# Binder mutations against a Thermofilum ribbon-helix-helix protein

The target is a ribbon-helix-helix domain-containing protein from Thermofilum sp.

Target sequence: MTRKKRFGVSLDKETFELLDGVAKGLGVDRSRLIALATREYLAGQLHFTRPHECEGVLILSYSSSDKSEVDELLESSGPLIVSRSHLHTKAGCCVEMLYVRGPSDSIWNLHASANKVCKECRYVPVCL

Starting binder: SNAGFNRIVSAAGKALDAIIEQNADVELTPEEALRALFAAFAGGDPEEPHPDFDVEKALQDPELMDMLKEVITFKQAKLQQ

The two are predicted to dock like this:
Amino acid sequence: MTRKKRFGVSLDKETFELLDGVAKGLGVDRSRLIALATREYLAGQLHFTRPHECEGVLILSYSSSDKSEVDELLESSGPLIVSRSHLHTKAGCCVEMLYVRGPSDSIWNLHASANKVCKECRYVPVCL
Amino acid sequence: SNAGFNRIVSAAGKALDAIIEQNADVELTPEEALRALFAAFAGGDPEEPHPDFDVEKALQDPELMDMLKEVITFKQAKLQQ
């Protein structure tokens, strides 16, 4: 039997050099680190690739000059938003923290729309 | 720190995506993909097993393997579009 030759994959040098340090810092061996990282990647992929009910934290960072547009977007997404908190920084940036709940497609649409307006838009799913 | 872990997550994703793409024309099992992924982290030589990389515990995790199967199926379907 001949093994397939289609498994030729290389890490970049910086990632390979990080492996031992990250494993030691987390108190796990390399195998456990790779398994944990793989699970984290797969969870993110599944979140956006199949419909499901979910909830989580949506974090927005935006210029105060865009506040009216962000407020309008969030108002139109009202059914998804369980709670909303915001902070005005001294540098003039706004940070919005939202707890959202609903269909993953709706949360994706909110995320995608916010990403067009905001400097940064991150979603962290909770209670999968 | 979370920054270091997040870089390892990104590396795992890039390696897995490359493995799936290289095998778009064949049946790729979750077991084959995970072994190749671990080999990439161990030094990139699948012919030289590394004693510090125990893929067998991960292969015996049914939730991880189900997630991997589902993602492989989805990404291979995307490559055919």

All structures and changes in binding here are computed, not measured.

## Step 1: Ala11Gly, Ile19Phe, Ala42Val

Problem: In the binder's first helix, Ala11 touches target Thr15, and Ile19 target Phe7 and Val9. In its second, Ala42 grazes target Phe16. Is the Ala11Gly, Ile19Phe, Ala42Val variant predicted to bind more tightly or loosely than the start?

Solution: Neither; predicted affinity is similar. Gly11 and Val42 hardly reach the target, while Phe19 meets target Lys5, perhaps trading one contact for another. The start remains the running best.

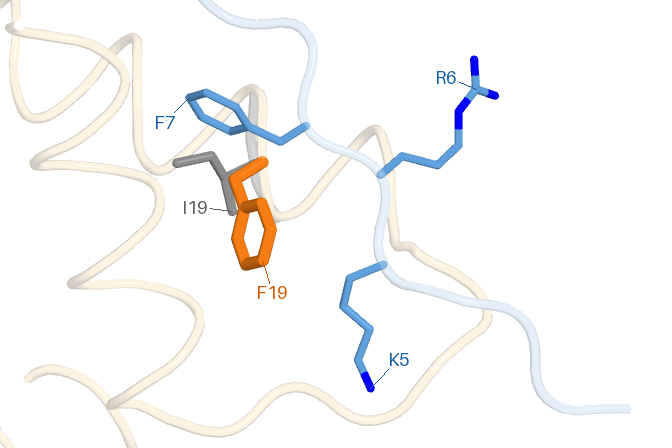
Ile19Phe near target Lys5, Arg6 and Phe7, with the old binder overlaid on the new pose (old side chain gray, new orange, target blue). Only one of the repeated predictions is pictured each time, with dashes for its possible hydrogen bonds; a bond that most other predictions lack is treated as absent in the text.

## Step 2: Lys75His

Problem: Lys75, in the binder's fourth helix, packs against and hydrogen-bonds to target Gln45. What consequence does Lys75His have?

Solution: Predicted binding becomes stronger, and this variant becomes the running best. His75 rests against target Trp108, whose broad aromatic surface may suit a ring better than a flexible, charged chain.

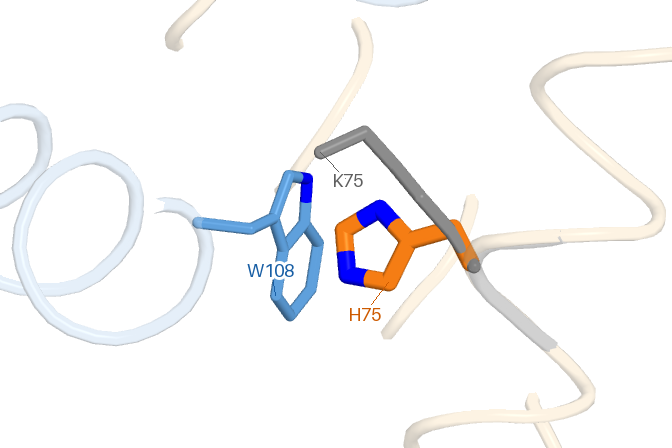
Lys75His beside target Trp108, with the old binder overlaid on the new pose.

## Step 3: Phe5Glu

Problem: Phe5, in the binder's first helix, lies against target Leu26, Leu33, Leu36, Ala37 and Glu40. Does Phe5Glu favour or disfavour binding?

Solution: It is predicted to do neither and is not kept. Glu5 retains only Leu26. New contacts from binder Asn6 to target Glu120 and binder Lys14 to target Lys119 may offset the lost hydrophobic packing.

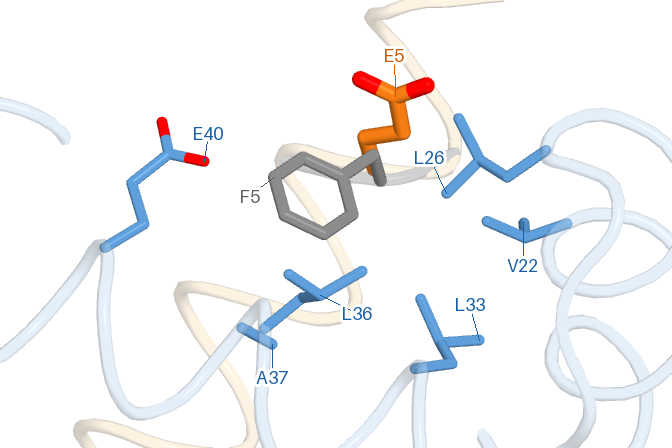
Phe5Glu with target Leu26, Leu33, Leu36, Ala37 and Glu40.

## Step 4: Gln22Gly, Leu68Tyr, Glu70Thr

Problem: Binder Gln22 hydrogen-bonds to the backbone of target Gly8. In the fourth helix, Leu68 touches target Leu42, and Glu70 target Leu46 and Thr49. Should combining Gln22Gly, Leu68Tyr and Glu70Thr be avoided?

Solution: Yes, predicted binding drops sharply, and no reliable pose emerges. Glycine cannot make the side-chain hydrogen bond and may loosen the first helix, but the mutations' effects cannot be separated.

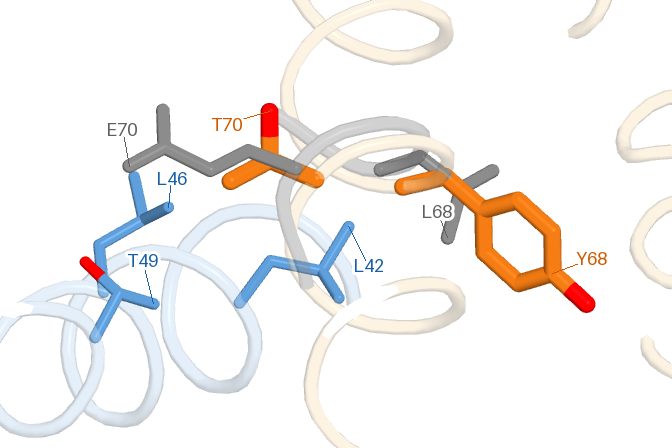
Glu70Thr and Leu68Tyr with target Leu42, Leu46 and Thr49.

## Step 5: Ile19Met, Asp61Glu, Leu68Tyr

Problem: Binder Ile19 touches target Phe7, loop residue Asp61 pairs with target Arg39, and Leu68 touches target Leu42. Is the Ile19Met, Asp61Glu, Leu68Tyr variant worse than the running best?

Solution: No, it is predicted to be about equivalent and is set aside. Each partner is retained, and the longer Glu61 also reaches target Arg32. Contacts lost by binder Asp52 and Phe53 may cancel that gain.

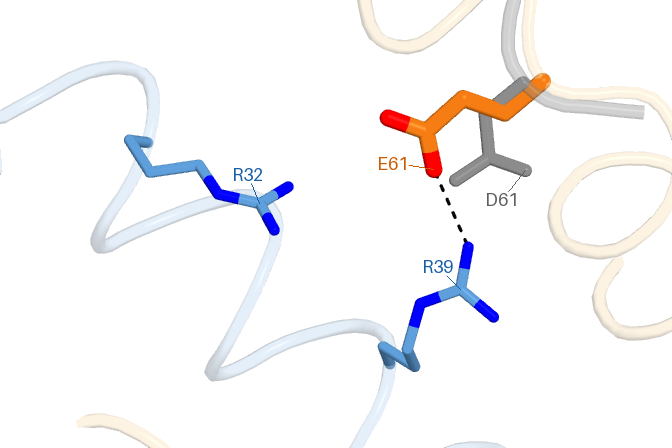
Asp61Glu with target Arg32 and Arg39.

## Step 6: Ala12Val, Leu16Asp, Ala58Pro

Problem: In the binder's first helix, Ala12 touches target Ala37, and Leu16 target Tyr41. In its third, Ala58 brushes target Ala35. With Ala12Val, Leu16Asp and Ala58Pro, which way would binding move?

Solution: Upward, by prediction, and all three join the running best. Val12 additionally reaches target Thr38 and Tyr41, and Pro58 settles against target Ala35. Asp16 takes over the hydrogen bond to Tyr41 from binder Asp17, which now pairs with target Lys116. Fuller packing and better polar pairing may both help, though no mutation can be credited alone.

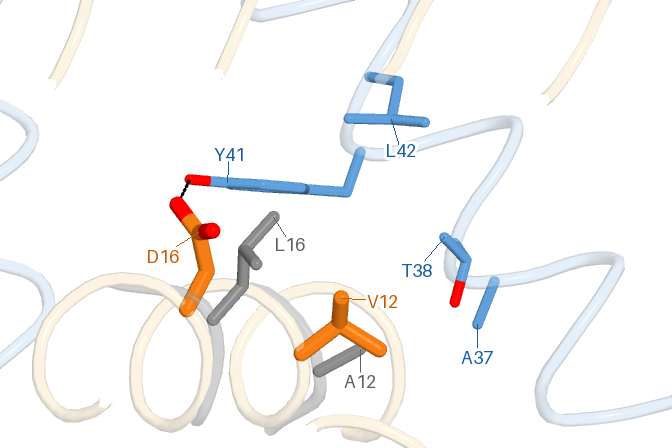
Ala12Val and Leu16Asp with target Ala37, Thr38, Tyr41 and Leu42.

## Step 7: Arg7His

Problem: Arg7, in the binder's first helix, forms a salt bridge with target Glu14 and lies against target Leu18 and Lys119. Does Arg7His make a tighter or looser binder?

Solution: Looser, as modelled, so Arg7 stays. His7 touches target Glu14, Leu18 and Glu120 and hydrogen-bonds to target Thr15. Shorter and mostly neutral, it loses the salt bridge, a likely cost. Binder Asn6 also leaves target Glu120 and Arg122.

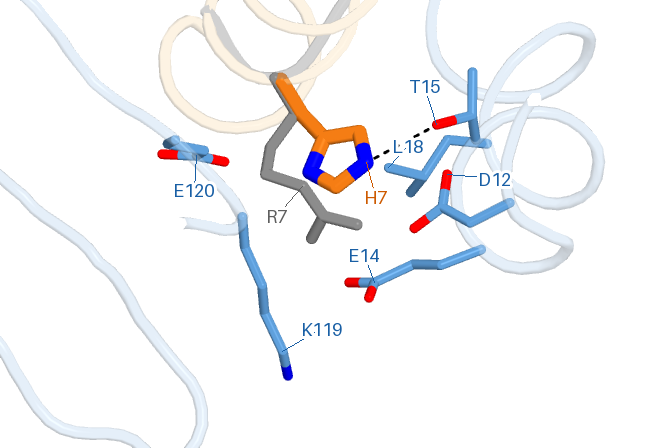
Arg7His with target Glu14, Thr15, Leu18, Lys119 and Glu120.

## Step 8: Lys69Glu

Problem: Lys69, in the binder's fourth helix, has no lasting contact with the target. What does Lys69Glu do to binding?

Solution: Predicted binding is essentially unchanged, and the mutation is dropped. Glu69 also lacks a steady partner, which probably explains why reversing the charge matters little.

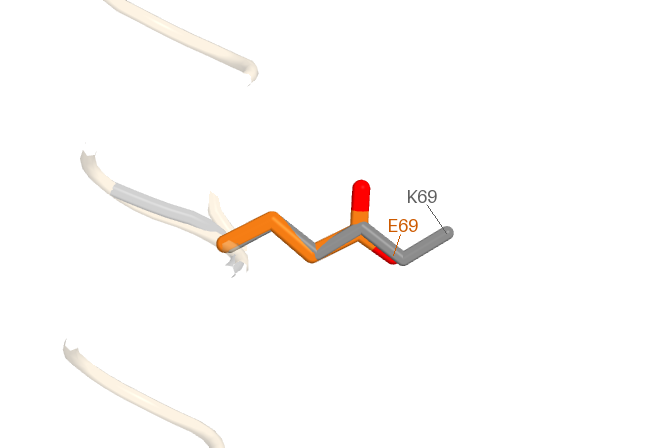
Lys69Glu, with no target residue close enough to draw.

## Step 9: Ala15Leu

Problem: Ala15, in the binder's first helix, only skims target Val9 and Leu11. Comment on whether Ala15Leu favours binding.

Solution: It is predicted to be neutral and is not adopted. Leu15 packs against target Val9, Ser10 and Leu11, and binder Ala40 gains a backbone hydrogen bond to Leu11. These contacts do not explain the flat result.

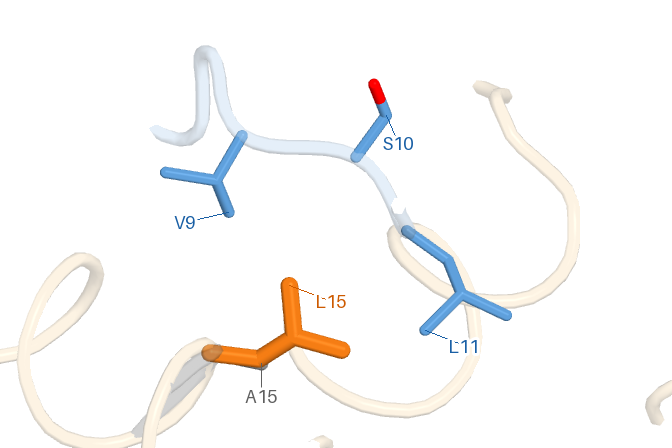
Ala15Leu with target Val9, Ser10 and Leu11.

## Step 10: Phe5His, Gln22His, Val71Pro

Problem: Binder Phe5 covers the patch around target Leu33, Gln22 bonds to target Gly8, and Val71 meets target Leu42, Gln45 and Leu46. Should Phe5His, Gln22His and Val71Pro together be avoided?

Solution: Yes, predicted binding falls steeply, with no dependable pose. Proline could disrupt the fourth helix, and histidine may miss Gly8. Since Phe5Glu is tolerated, losing Phe5 seems a less likely cause.

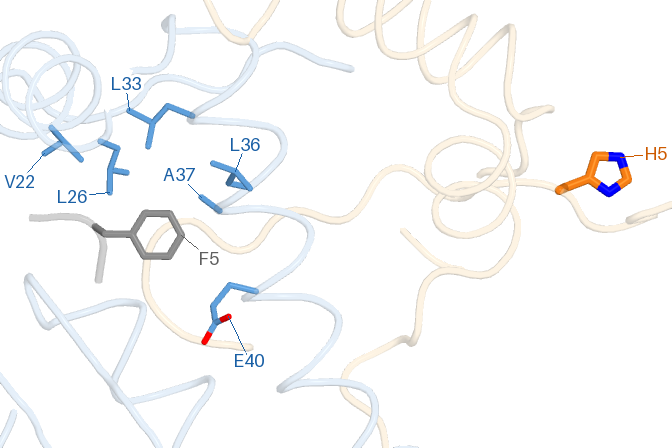
Phe5His near target Leu26, Leu33, Leu36 and Ala37, with the variant overlaid on the earlier pose.

## Step 11: Phe5Arg, Arg7Lys, Phe53Glu

Problem: Binder Phe5 sits by target Leu33, Arg7 pairs with target Glu14, and loop residue Phe53 rests on target Leu19, Arg30 and Ile34. Is the Phe5Arg, Arg7Lys, Phe53Glu variant worse than the running best?

Solution: Yes, it is predicted to be far worse and cannot be placed confidently. Glu53 would bring charge to a largely hydrophobic site, and Lys7 lacks arginine's reach, but neither is tested alone.

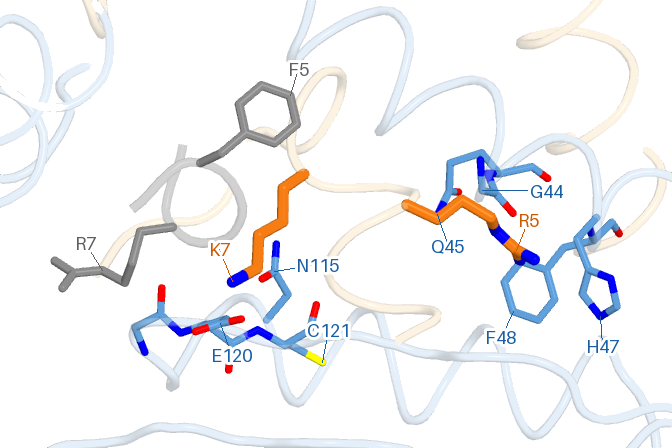
Phe5Arg and Arg7Lys near target Phe48, Asn115, Lys119 and Glu120, with the variant overlaid on the earlier pose.

## Step 12: Asn6His, Ala18Met, Phe38Thr

Problem: Binder Asn6 touches target Glu120 and Arg122, and Ala18 target Val9. Phe38, in the second helix, covers target Ser31, Ile34 and Ala35. Where would Asn6His, Ala18Met and Phe38Thr move binding?

Solution: Far downward, by prediction, leaving the pose uncertain. Threonine may leave a gap where the ring was, or the larger residues at 6 and 18 may crowd the target.

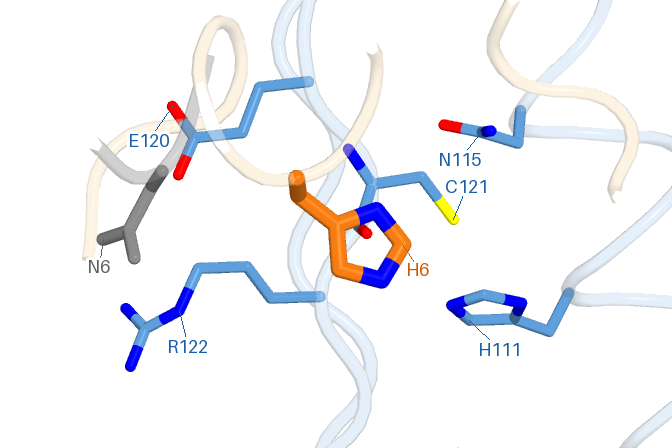
Asn6His near target Asn115, Glu120, Cys121 and Arg122, with the variant overlaid on the earlier pose.

## Step 13: Gly13Gln, His50Trp, Glu70Tyr

Problem: Binder Gly13 grazes target Tyr41 and Asn115, loop residue His50 has no steady partner, and Glu70 touches target Leu46 and hydrogen-bonds to target Thr49. Do Gly13Gln, His50Trp and Glu70Tyr tighten or loosen binding?

Solution: They are predicted to loosen it greatly. Gln13 packs against Tyr41 and Asn115 and hydrogen-bonds to target His111, while Trp50 stays unengaged. Tyr70 loses Thr49 and hardly reaches Leu46. That loss may contribute, as may broken salt bridges from binder Asp17 to target Lys116 and binder Asp52 to target Arg30.

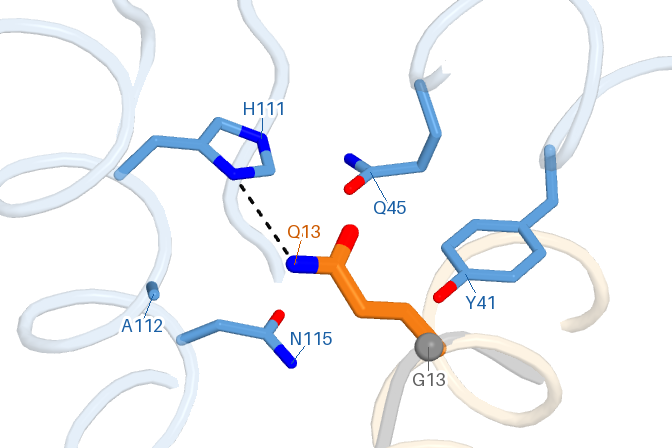
Gly13Gln with target Tyr41, His111 and Asn115.

## Step 14: Arg7Val

Problem: Binder Arg7 pairs with target Glu14 and packs against target Leu18 and Lys119. What consequence does Arg7Val have?

Solution: Predicted binding becomes much weaker, with no trustworthy pose. Valine offers neither charge nor reach. Its inability to hydrogen-bond through its side chain may explain why it fares worse than histidine.

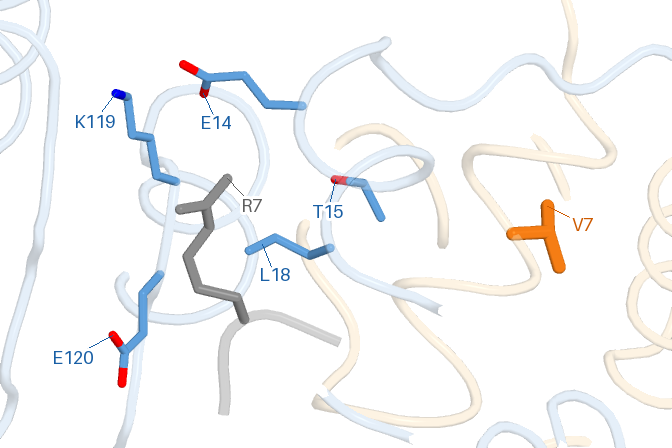
Arg7Val near target Glu14, Leu18 and Lys119, with the variant overlaid on the earlier pose.

## Step 15: Gly4Trp, Phe41Gln, Glu70Met

Problem: Binder Gly4 brushes target Val22, and Glu70 bonds to target Thr49. Phe41, in the second helix, nestles against target Leu11, Leu19 and Ile34. Do Gly4Trp, Phe41Gln and Glu70Met favour binding?

Solution: They are predicted to disfavour it strongly, and no clear pose results. Polar Gln41 probably suits its hydrophobic site poorly, though bulky Trp4 or the loss of Glu70 could also be responsible.

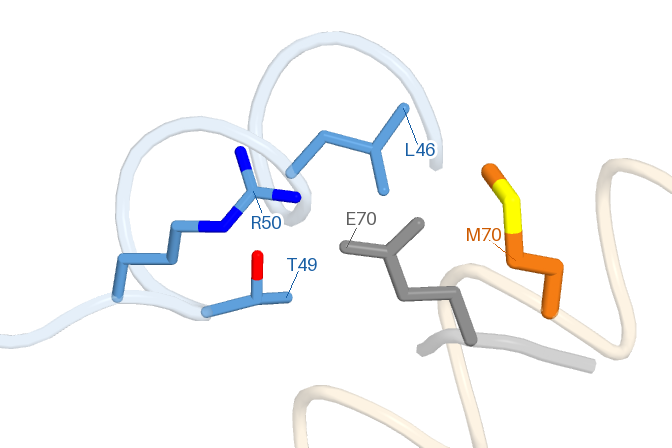
Glu70Met near target Leu46, Thr49 and Arg50, with the variant overlaid on the earlier pose.

## Step 16: Leu64Asn

Problem: Leu64, in the binder's fourth helix, lies against target Arg39. Should Leu64Asn be avoided?

Solution: Yes, predicted binding drops, so Leu64 stays. Asn64 hydrogen-bonds to Arg39, apparently a poor substitute for nonpolar packing against that long side chain. Binder Asp52 also loses its salt bridge with target Arg30.

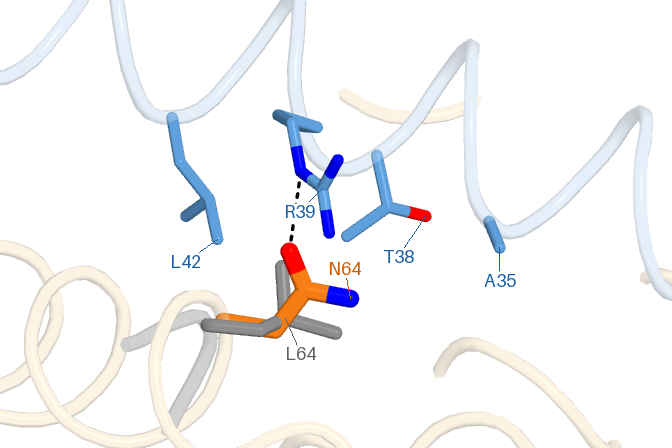
Leu64Asn with target Ala35, Thr38, Arg39 and Leu42.

## What the target wants

The best design comes from step 6 and carries Ala12Val, Leu16Asp, Ala58Pro and Lys75His. It is predicted to bind far better than the start, with a confidently modelled interface.

Final binder: SNAGFNRIVSAVGKADDAIIEQNADVELTPEEALRALFAAFAGGDPEEPHPDFDVEKPLQDPELMDMLKEVITFHQAKLQQ

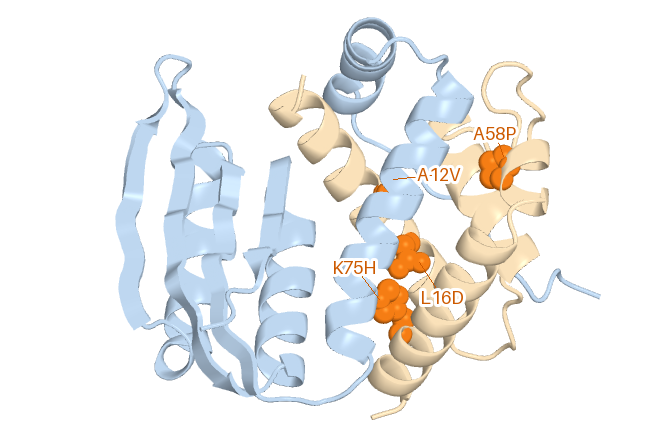
The final complex, target pale blue and binder pale orange, with changed side chains as orange spheres.

Single mutations give the clearest evidence. The predictions favour binder arginine at 7 beside target Glu14, leucine at 64 against target Arg39, and histidine at 75 against target Trp108. As a group, they favour binder Val12 and Asp16 at target Tyr41 with Pro58 at target Ala35.

Less certainly, they favour keeping binder Phe38, Phe41 and Phe53 around target Ile34, Val71 against target Leu42 and Leu46, and the hydrogen bonds from binder Gln22 to target Gly8 and binder Glu70 to target Thr49. These positions change only in combination with others.

Binder positions 5, 15 and 69 tolerate the single mutations tried, without predicted gain. The predictions argue against shortening Arg7 or making position 64 small and polar, and more tentatively against polar replacements for the phenylalanines around target Ile34 or proline within the binder's fourth helix.